Mutations in a nanobody designed against CTP synthetase

Target, CTP synthetase from Halobacteria: MTVLITGPDEDGLGDALTDLGIDLVRLNGVATRDSIVDAGIDSADTLVLTDMDDASIIPVAREENPEVRIVTYSRDSLPEYARGQTDLAVDPALLTADVVAEELAEQ

Starting nanobody binder, numbered sequentially: EVQLVESGGGVVQPGGSLRLSCAASGFTFSNYAMSWVRQAPGKGPEWVSSISARINITLYADSVKGRFTISRDNSKNTLYLQMNSLRPEDTALYYCARDVFAGRVEDIDVSSQGTLVTVSS

This is the structural model for those sequences.
């Protein structure tokens, strides 16, 4: 299983995924079409976003890999344009990184 | 056109079980995350559980984890909630919702009208 993560990991989801042995690719800086393609979005199982300022990449990721699972882990609400293209949106204040990572890894 | 219709509510004693169903129509059910939300008398809505659209991710509120199980059958366009070990504080109107941010009821897109679950001795 390969997971791409973009945005800060302040709530620890990326670290929790790594602790479970998930093959995690961290994107530094602003998420763009080029950066997600370079990171391997076309073969990734899951894309995780933690910064909703990057939410505009969601439709791009769906275009590049129609089968990719798209999950957000952010305290901010998902913008309207992304709701139909995101598989799951989780609030870190309500569910801890360990819980979410275990659920993602069980797939 | 989009409709969510739930069933399975009723009266049950503490420690009992109920299974709720939610039938979806008017949209491609398999493309959407689905959630159960409940509203106790005189209280605001409370997120209960969510299940992802295309992946087998299930999430639960702490208050129901280990007692409730969310599932879906995409061939029947149906969402389920198996509720075991019911407690009086589980008494609420339960409804299903499409595209709900886990833990955020303000992100509800479409919801059903609700089915009453009463847990009393």
């Amino acid at each position: 299983m390969t997971v791409l993560i973009t945005g800060p990991d302040e709530d620890g989801l990326g670290d929790a995924l790594t602790d479970l042995g998930i093959d995690l690719v961290r994107l530094n800086g602003v998420a763009t079409r080029d950066s997600i393609v370079d990171a391997g979005i076309d073969s990734a199982d899951t894309l995780v976003l933690t910064d909703m300022d990057d939410a505009s990449i969601i439709p791009v990721a769906r275009e590049e890999n129609p089968e990719v699972r798209i999950v957000t882990y952010s305290r901010d609400s998902l913008p309207e344009y992304a709701r139909g293209q995101t598989d799951l949106a989780v609030d870190p204040a309500l569910l801890t990184a360990d819980v979410v990572a275990e659920e993602l890894a069980e797939q | 056109e989009v409709q969510l219709v739930e069933s399975g509510g009723g009266v049950v004693q503490p420690g009992g079980s109920l299974r709720l169903s939610c039938a979806a129509s008017g949209f491609t059910f398999s493309n959407y995350a689905m959630s159960w939300v409940r509203q106790a008398p005189g209280k605001g809505p409370e997120w209960v559980s969510s299940i992802s659209a295309r992946i087998n991710i299930t999430l639960y509120a702490d208050s129901v984890k280990g007692r409730f199980t969310i599932s879906r059958d995409n061939s029947k366009n149906t969402l389920y909630l198996q509720m075991n070990s019911l407690r009086p504080e589980d008494t609420a109107l339960y409804y299903c919702a499409r595209d709900v941010f886990a833990g955020r009821v303000e992100d509800i897109d479409v919801s059903s009208q609700g089915t009453l679950v009463t847990v009393s001795s």

All structures and binding effects described here are computed predictions, not laboratory measurements.

1. Problem: What does A33Q do to the starting binder? Solution: Predicted binding is greatly improved, and the mutation is kept. Alanine only grazes target D87, whereas glutamine lies against target L88 and hydrogen-bonds to the A89 backbone. Its length and amide probably let it reach that strand's polar edge.

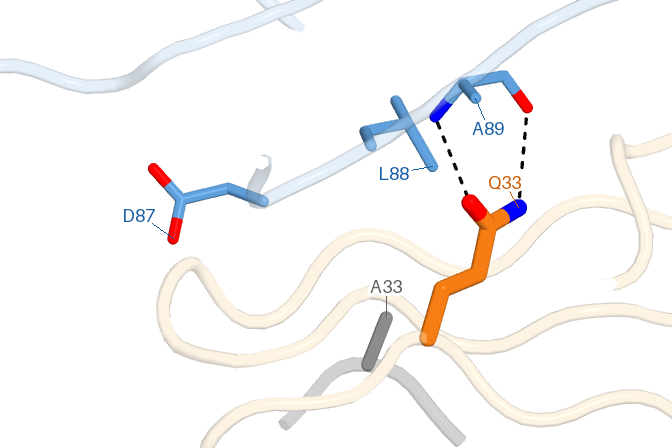
A33Q beside target D87, L88 and A89, with the old side chain gray, the new orange and target residues blue. These views use one predicted model apiece and draw its polar contacts as dashes; the description keeps to bonds found in a majority of the models.

2. Problem: How does adding I55R and F101R work out? Solution: The variant is superior by the score, and both carry forward. Binder R55 keeps isoleucine's contact with target R69, despite their like charges, and adds a salt bridge to D45. Binder R101 trades some aromatic packing for hydrogen bonds to the target's S74–D76 backbone and a salt bridge with D91. Arginine plausibly suits these acidic surroundings, though neither mutation is tested alone.

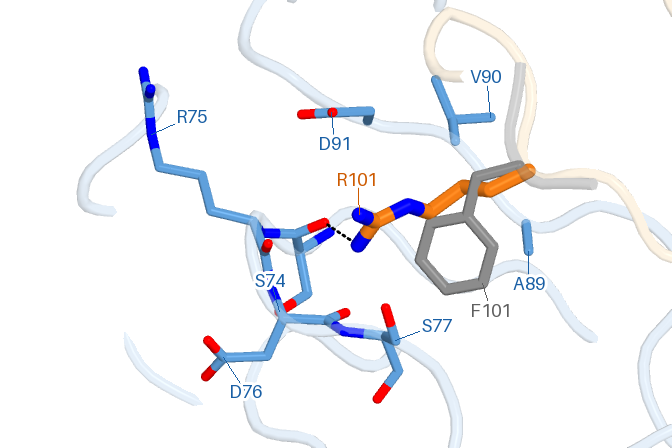
F101R beside target S74–S77 and D91.

3. Problem: What follows from adding N56G, I57L and D99N? Solution: The modelled interaction gets stronger, making this the best design so far. Binder L57 retains contact with target R69 and L88 and also reaches E103, L104 and Q107. Binder position 56 remains scarcely engaged, and 99 still meets target R83. Broader leucine packing may explain the gain, but the three effects cannot be separated.

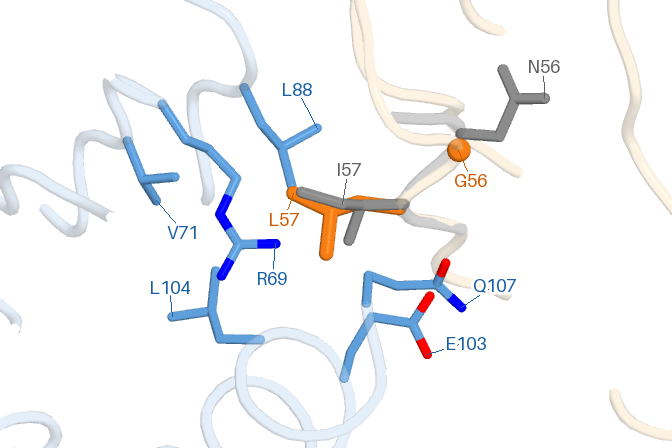
I57L and N56G near target R69, L88, E103, L104 and Q107.

4. Problem: How does a variant with R54K and R55I compare with the best design so far? Solution: It is inferior by the score and is dropped. Binder K54 still touches target D87 but lacks arginine's salt bridge there and its bond to the P66 backbone. Binder I55 holds no stable contact, forfeiting the bridge to target D45. These lost polar links probably matter.

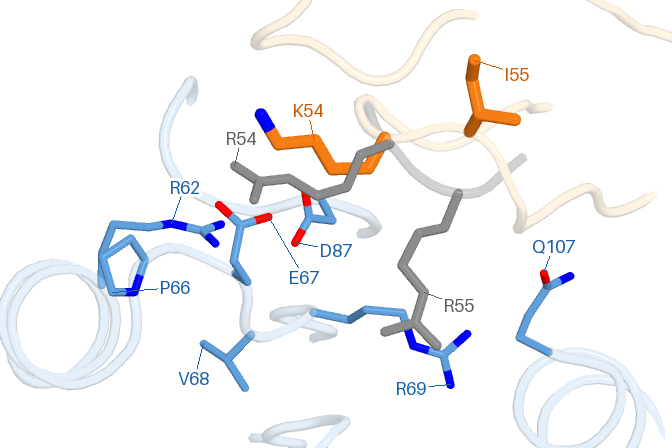
R54K and R55I near target P66, R69 and D87.

5. Problem: What is the effect of G103A? Solution: Predicted binding is sharply reduced, so glycine stays. Alanine rests against target L94 and L95, which glycine only brushes, while binder R55 and L57 lose target Q107. The local contacts do not explain so large a drop; perhaps the loop needs glycine's backbone freedom.

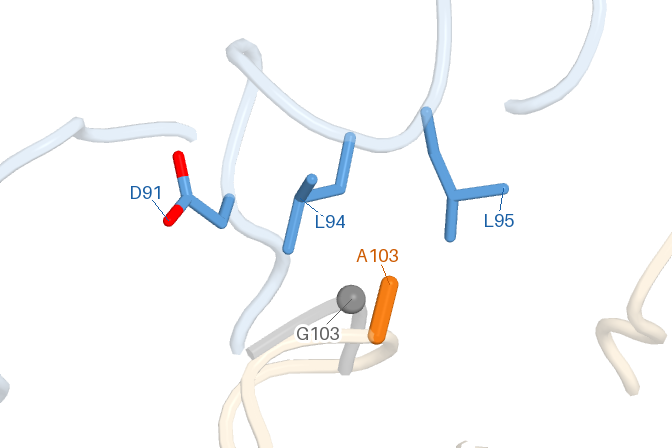
G103A beside target D91, L94 and L95.

6. Problem: How do R55Q, R101G and A102E fare together? Solution: They are computed to be highly unfavorable and are discarded. Binder Q55 loses the bridge to target D45, and G101 the bonds to target S74–D76. Binder E102 meets target S77 instead of pairing backbones with A89 and D91. Removing several anchors while adding negative charge near an acidic surface is the likely cost.

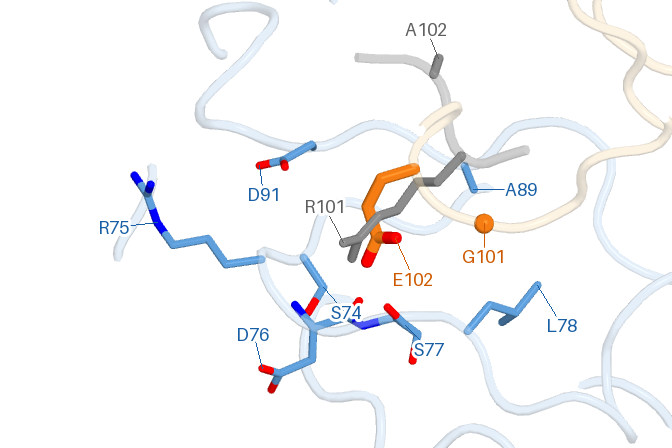
A102E and R101G near target S74–L78, A89 and D91, with the old binder laid onto the new pose.

7. Problem: What happens with T58K? Solution: Predicted binding is essentially unchanged, and threonine is retained. Either residue hydrogen-bonds to target E103 through its own backbone, which may be why the side chain makes little difference.

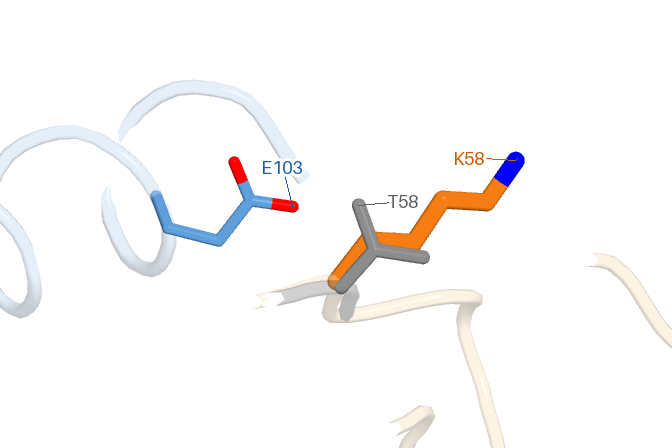
T58K beside target E103.

8. Problem: How does the design respond to S50D? Solution: The modelled interaction gets much weaker, so serine remains. Serine lightly touches target L88, while aspartate finds no lasting partner. Placing an unpaired charge beside a hydrophobic patch probably costs it water without compensation.

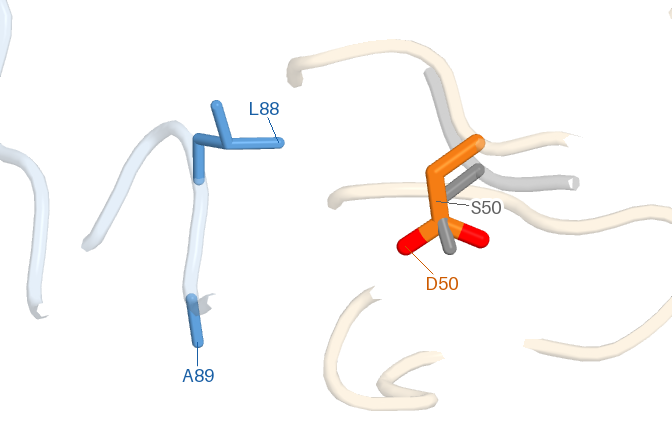
S50D near target L88 and A89.

9. Problem: What do G103L and R104Y bring? Solution: The variant is far inferior by the score and is set aside. Binder L103 loses even glycine's faint contacts, and Y104 replaces the salt bridge to target D91 with a hydrogen bond. Binder A102 also loses target V90 and D91, suggesting a displaced loop.

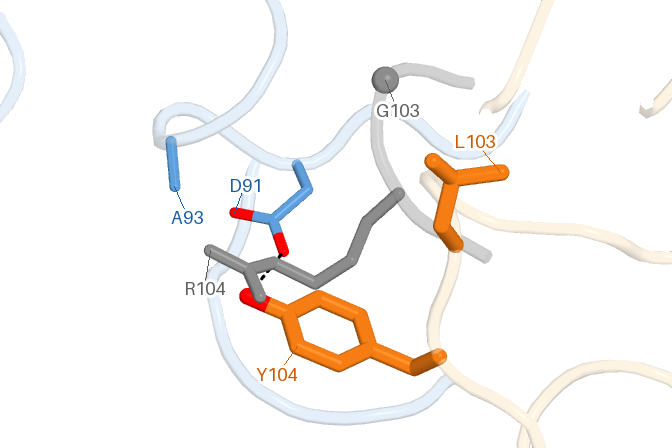
R104Y and G103L near target D91 and A93, with the old binder laid onto the new pose.

10. Problem: What results from S52Y? Solution: It is computed to be strongly unfavorable and is not adopted. Serine sits against target L88, and a tyrosine ring may not fit there. The variant has no reliable placement on the target, so contacts cannot confirm this.

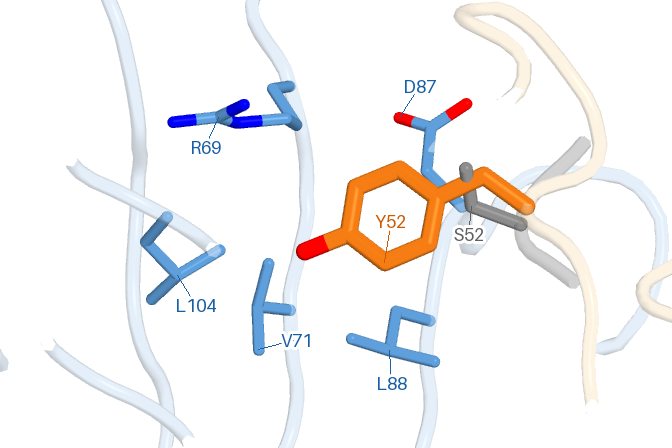
S52Y near target R69, D87 and L88.

11. Problem: How does R54W perform? Solution: Predicted binding is greatly reduced, and arginine stays. Tryptophan lies against target R69 and D87 and bonds to the backbone of E67 instead of P66, but cannot form the D87 salt bridge. Binder R55 also loses its bond to target Q107. Aromatic packing apparently cannot replace these polar links.

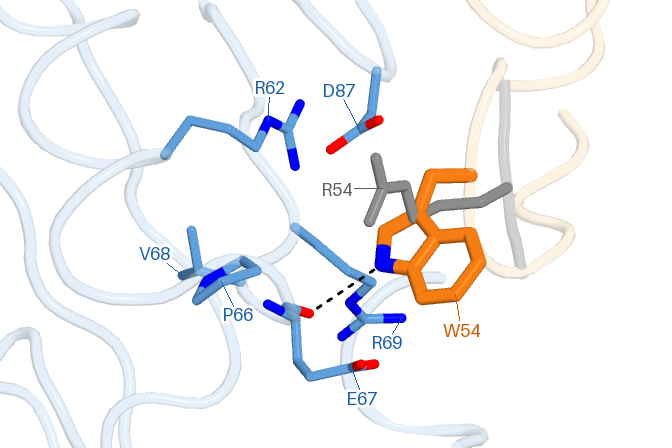
R54W beside target P66, E67, R69 and D87.

12. Problem: What comes of A53H with L59D? Solution: The modelled interaction gets far weaker, and neither is kept. Beforehand, binder A53 pairs backbones with target D87, and binder L59 covers target V90 and L95. The new arrangement is too uncertain to interpret, though crowding at 53 or charge against hydrophobic residues at 59 could be responsible.

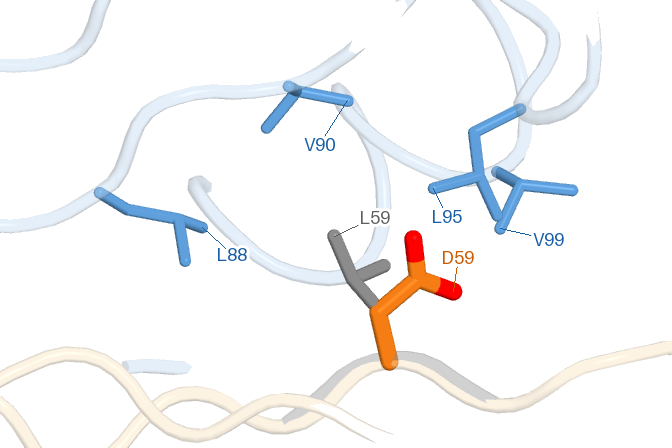
L59D near target V90 and L95, with the variant laid onto the earlier design's pose.

13. Problem: Where do Q33Y, L57N and A102E leave the design? Solution: By the score it is greatly inferior, so all three are dropped. They replace residues that grip target L88–D91 and, for binder L57, the helix bearing target E103 and L104. Lost strand bonding or hydrophobic packing is plausible, but no dependable complex emerges to show it.

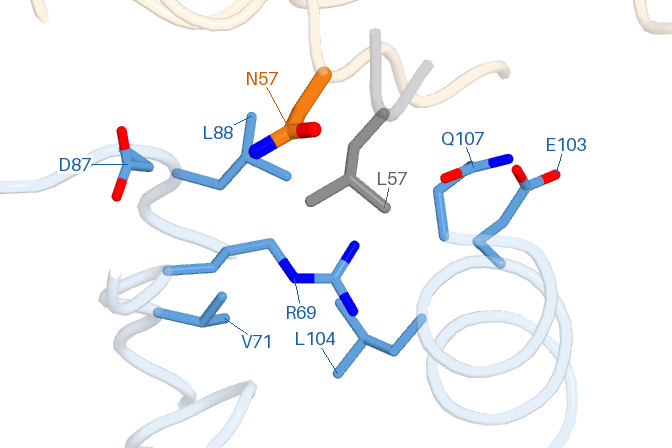
L57N near target R69, L88, E103 and L104.

14. Problem: What if R55I accompanies G56N? Solution: Predicted binding is reduced, and the best design so far stands. Binder I55 touches target R69 and D87 but lacks arginine's links to D45 and Q107. Binder N56, like glycine, hardly engages, while neighboring L57 loses target R69 and L104. Both lost charge pairing and looser packing may contribute.

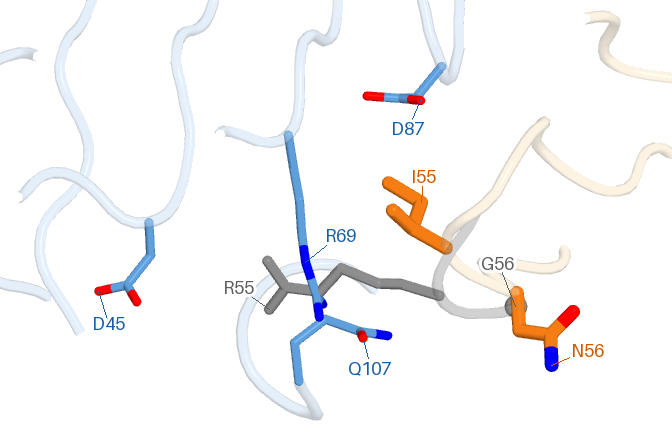
R55I and G56N near target D45, R69, D87 and Q107.

15. Problem: What is the combined effect of Y32S, Q33R and R101M? Solution: The set is computed to be very unfavorable and is rejected. Binder S32 loses tyrosine's packing with target R83 and G84, and binder R33 bonds to target R83 and T86 instead of A89. Binder M101 still lies along target A89–D91 but drops the S74–D76 hydrogen bonds, which its nonpolar side chain cannot donate. Any of these losses could matter.

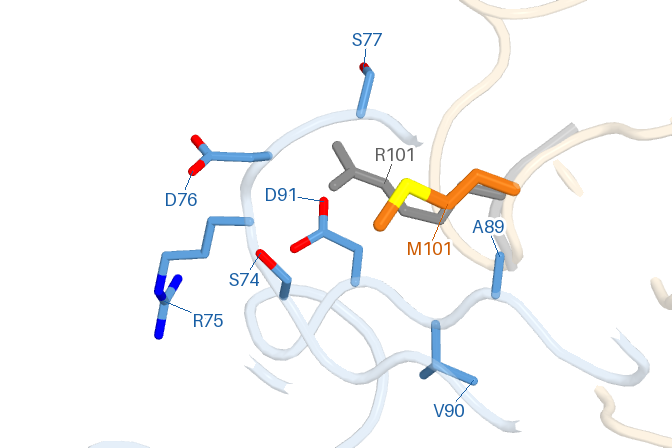
R101M beside target S74–S77 and A89–D91.

16. Problem: How do A102L and R104F affect the complex? Solution: The modelled interaction becomes much weaker, and neither carries forward. Binder L102 keeps the backbone bond to target A89 but loses the one to D91. Binder F104 touches target D91 without arginine's salt bridge. A looser hold on that aspartate is a likely cause.

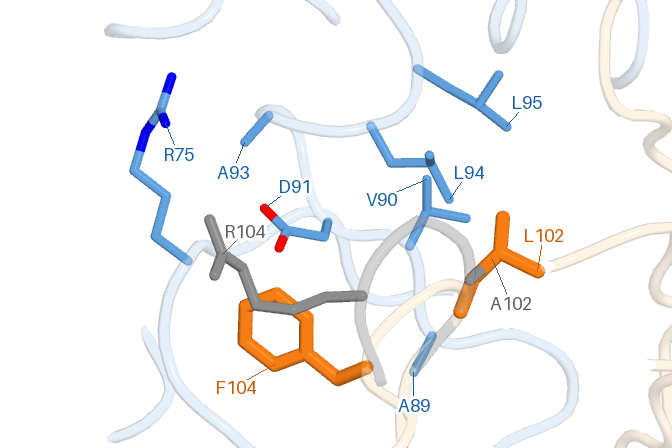
A102L and R104F near target A89, V90 and D91.

The best design overall is variant 3, far superior to the start by the score and confidently modelled. It carries A33Q, I55R, N56G, I57L, D99N and F101R: EVQLVESGGGVVQPGGSLRLSCAASGFTFSNYQMSWVRQAPGKGPEWVSSISARRGLTLYADSVKGRFTISRDNSKNTLYLQMNSLRPEDTALYYCARNVRAGRVEDIDVSSQGTLVTVSS

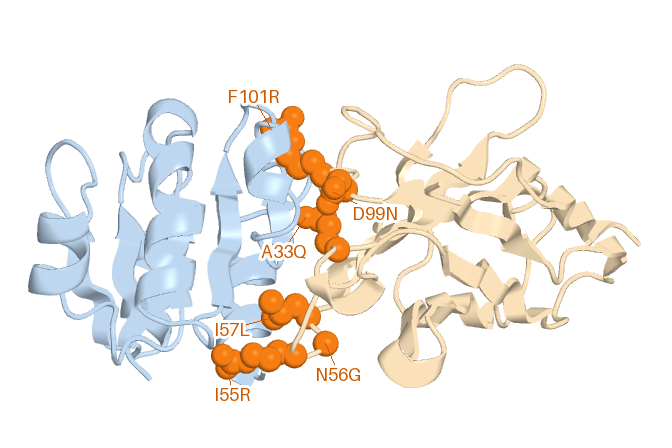
The final complex, with the target pale blue, the binder pale orange and side chains that differ from the start as orange spheres.

The predictions favor a binder that hydrogen-bonds along the target's D87–D91 backbone, using glutamine at binder position 33, the clearest single gain, and the backbones of alanines at 53 and 102. They favor binder arginines at 54, 55 and 104, paired with target D87, D45 and D91 respectively, and another at 101 to engage the target's S74–D76 loop. Binder leucines at 57 and 59 cover the hydrophobic target residues L88, L104, V90 and L95. Except at 33 and 54, these preferences rest on combined mutations.

Binder position 58 tolerates lysine, but the predictions favor keeping serine at 50 and 52 and glycine at 103. They argue against acidic side chains beside the hydrophobic patch, extra bulk at these small residues, and exchanging the interface arginines for hydrophobic groups.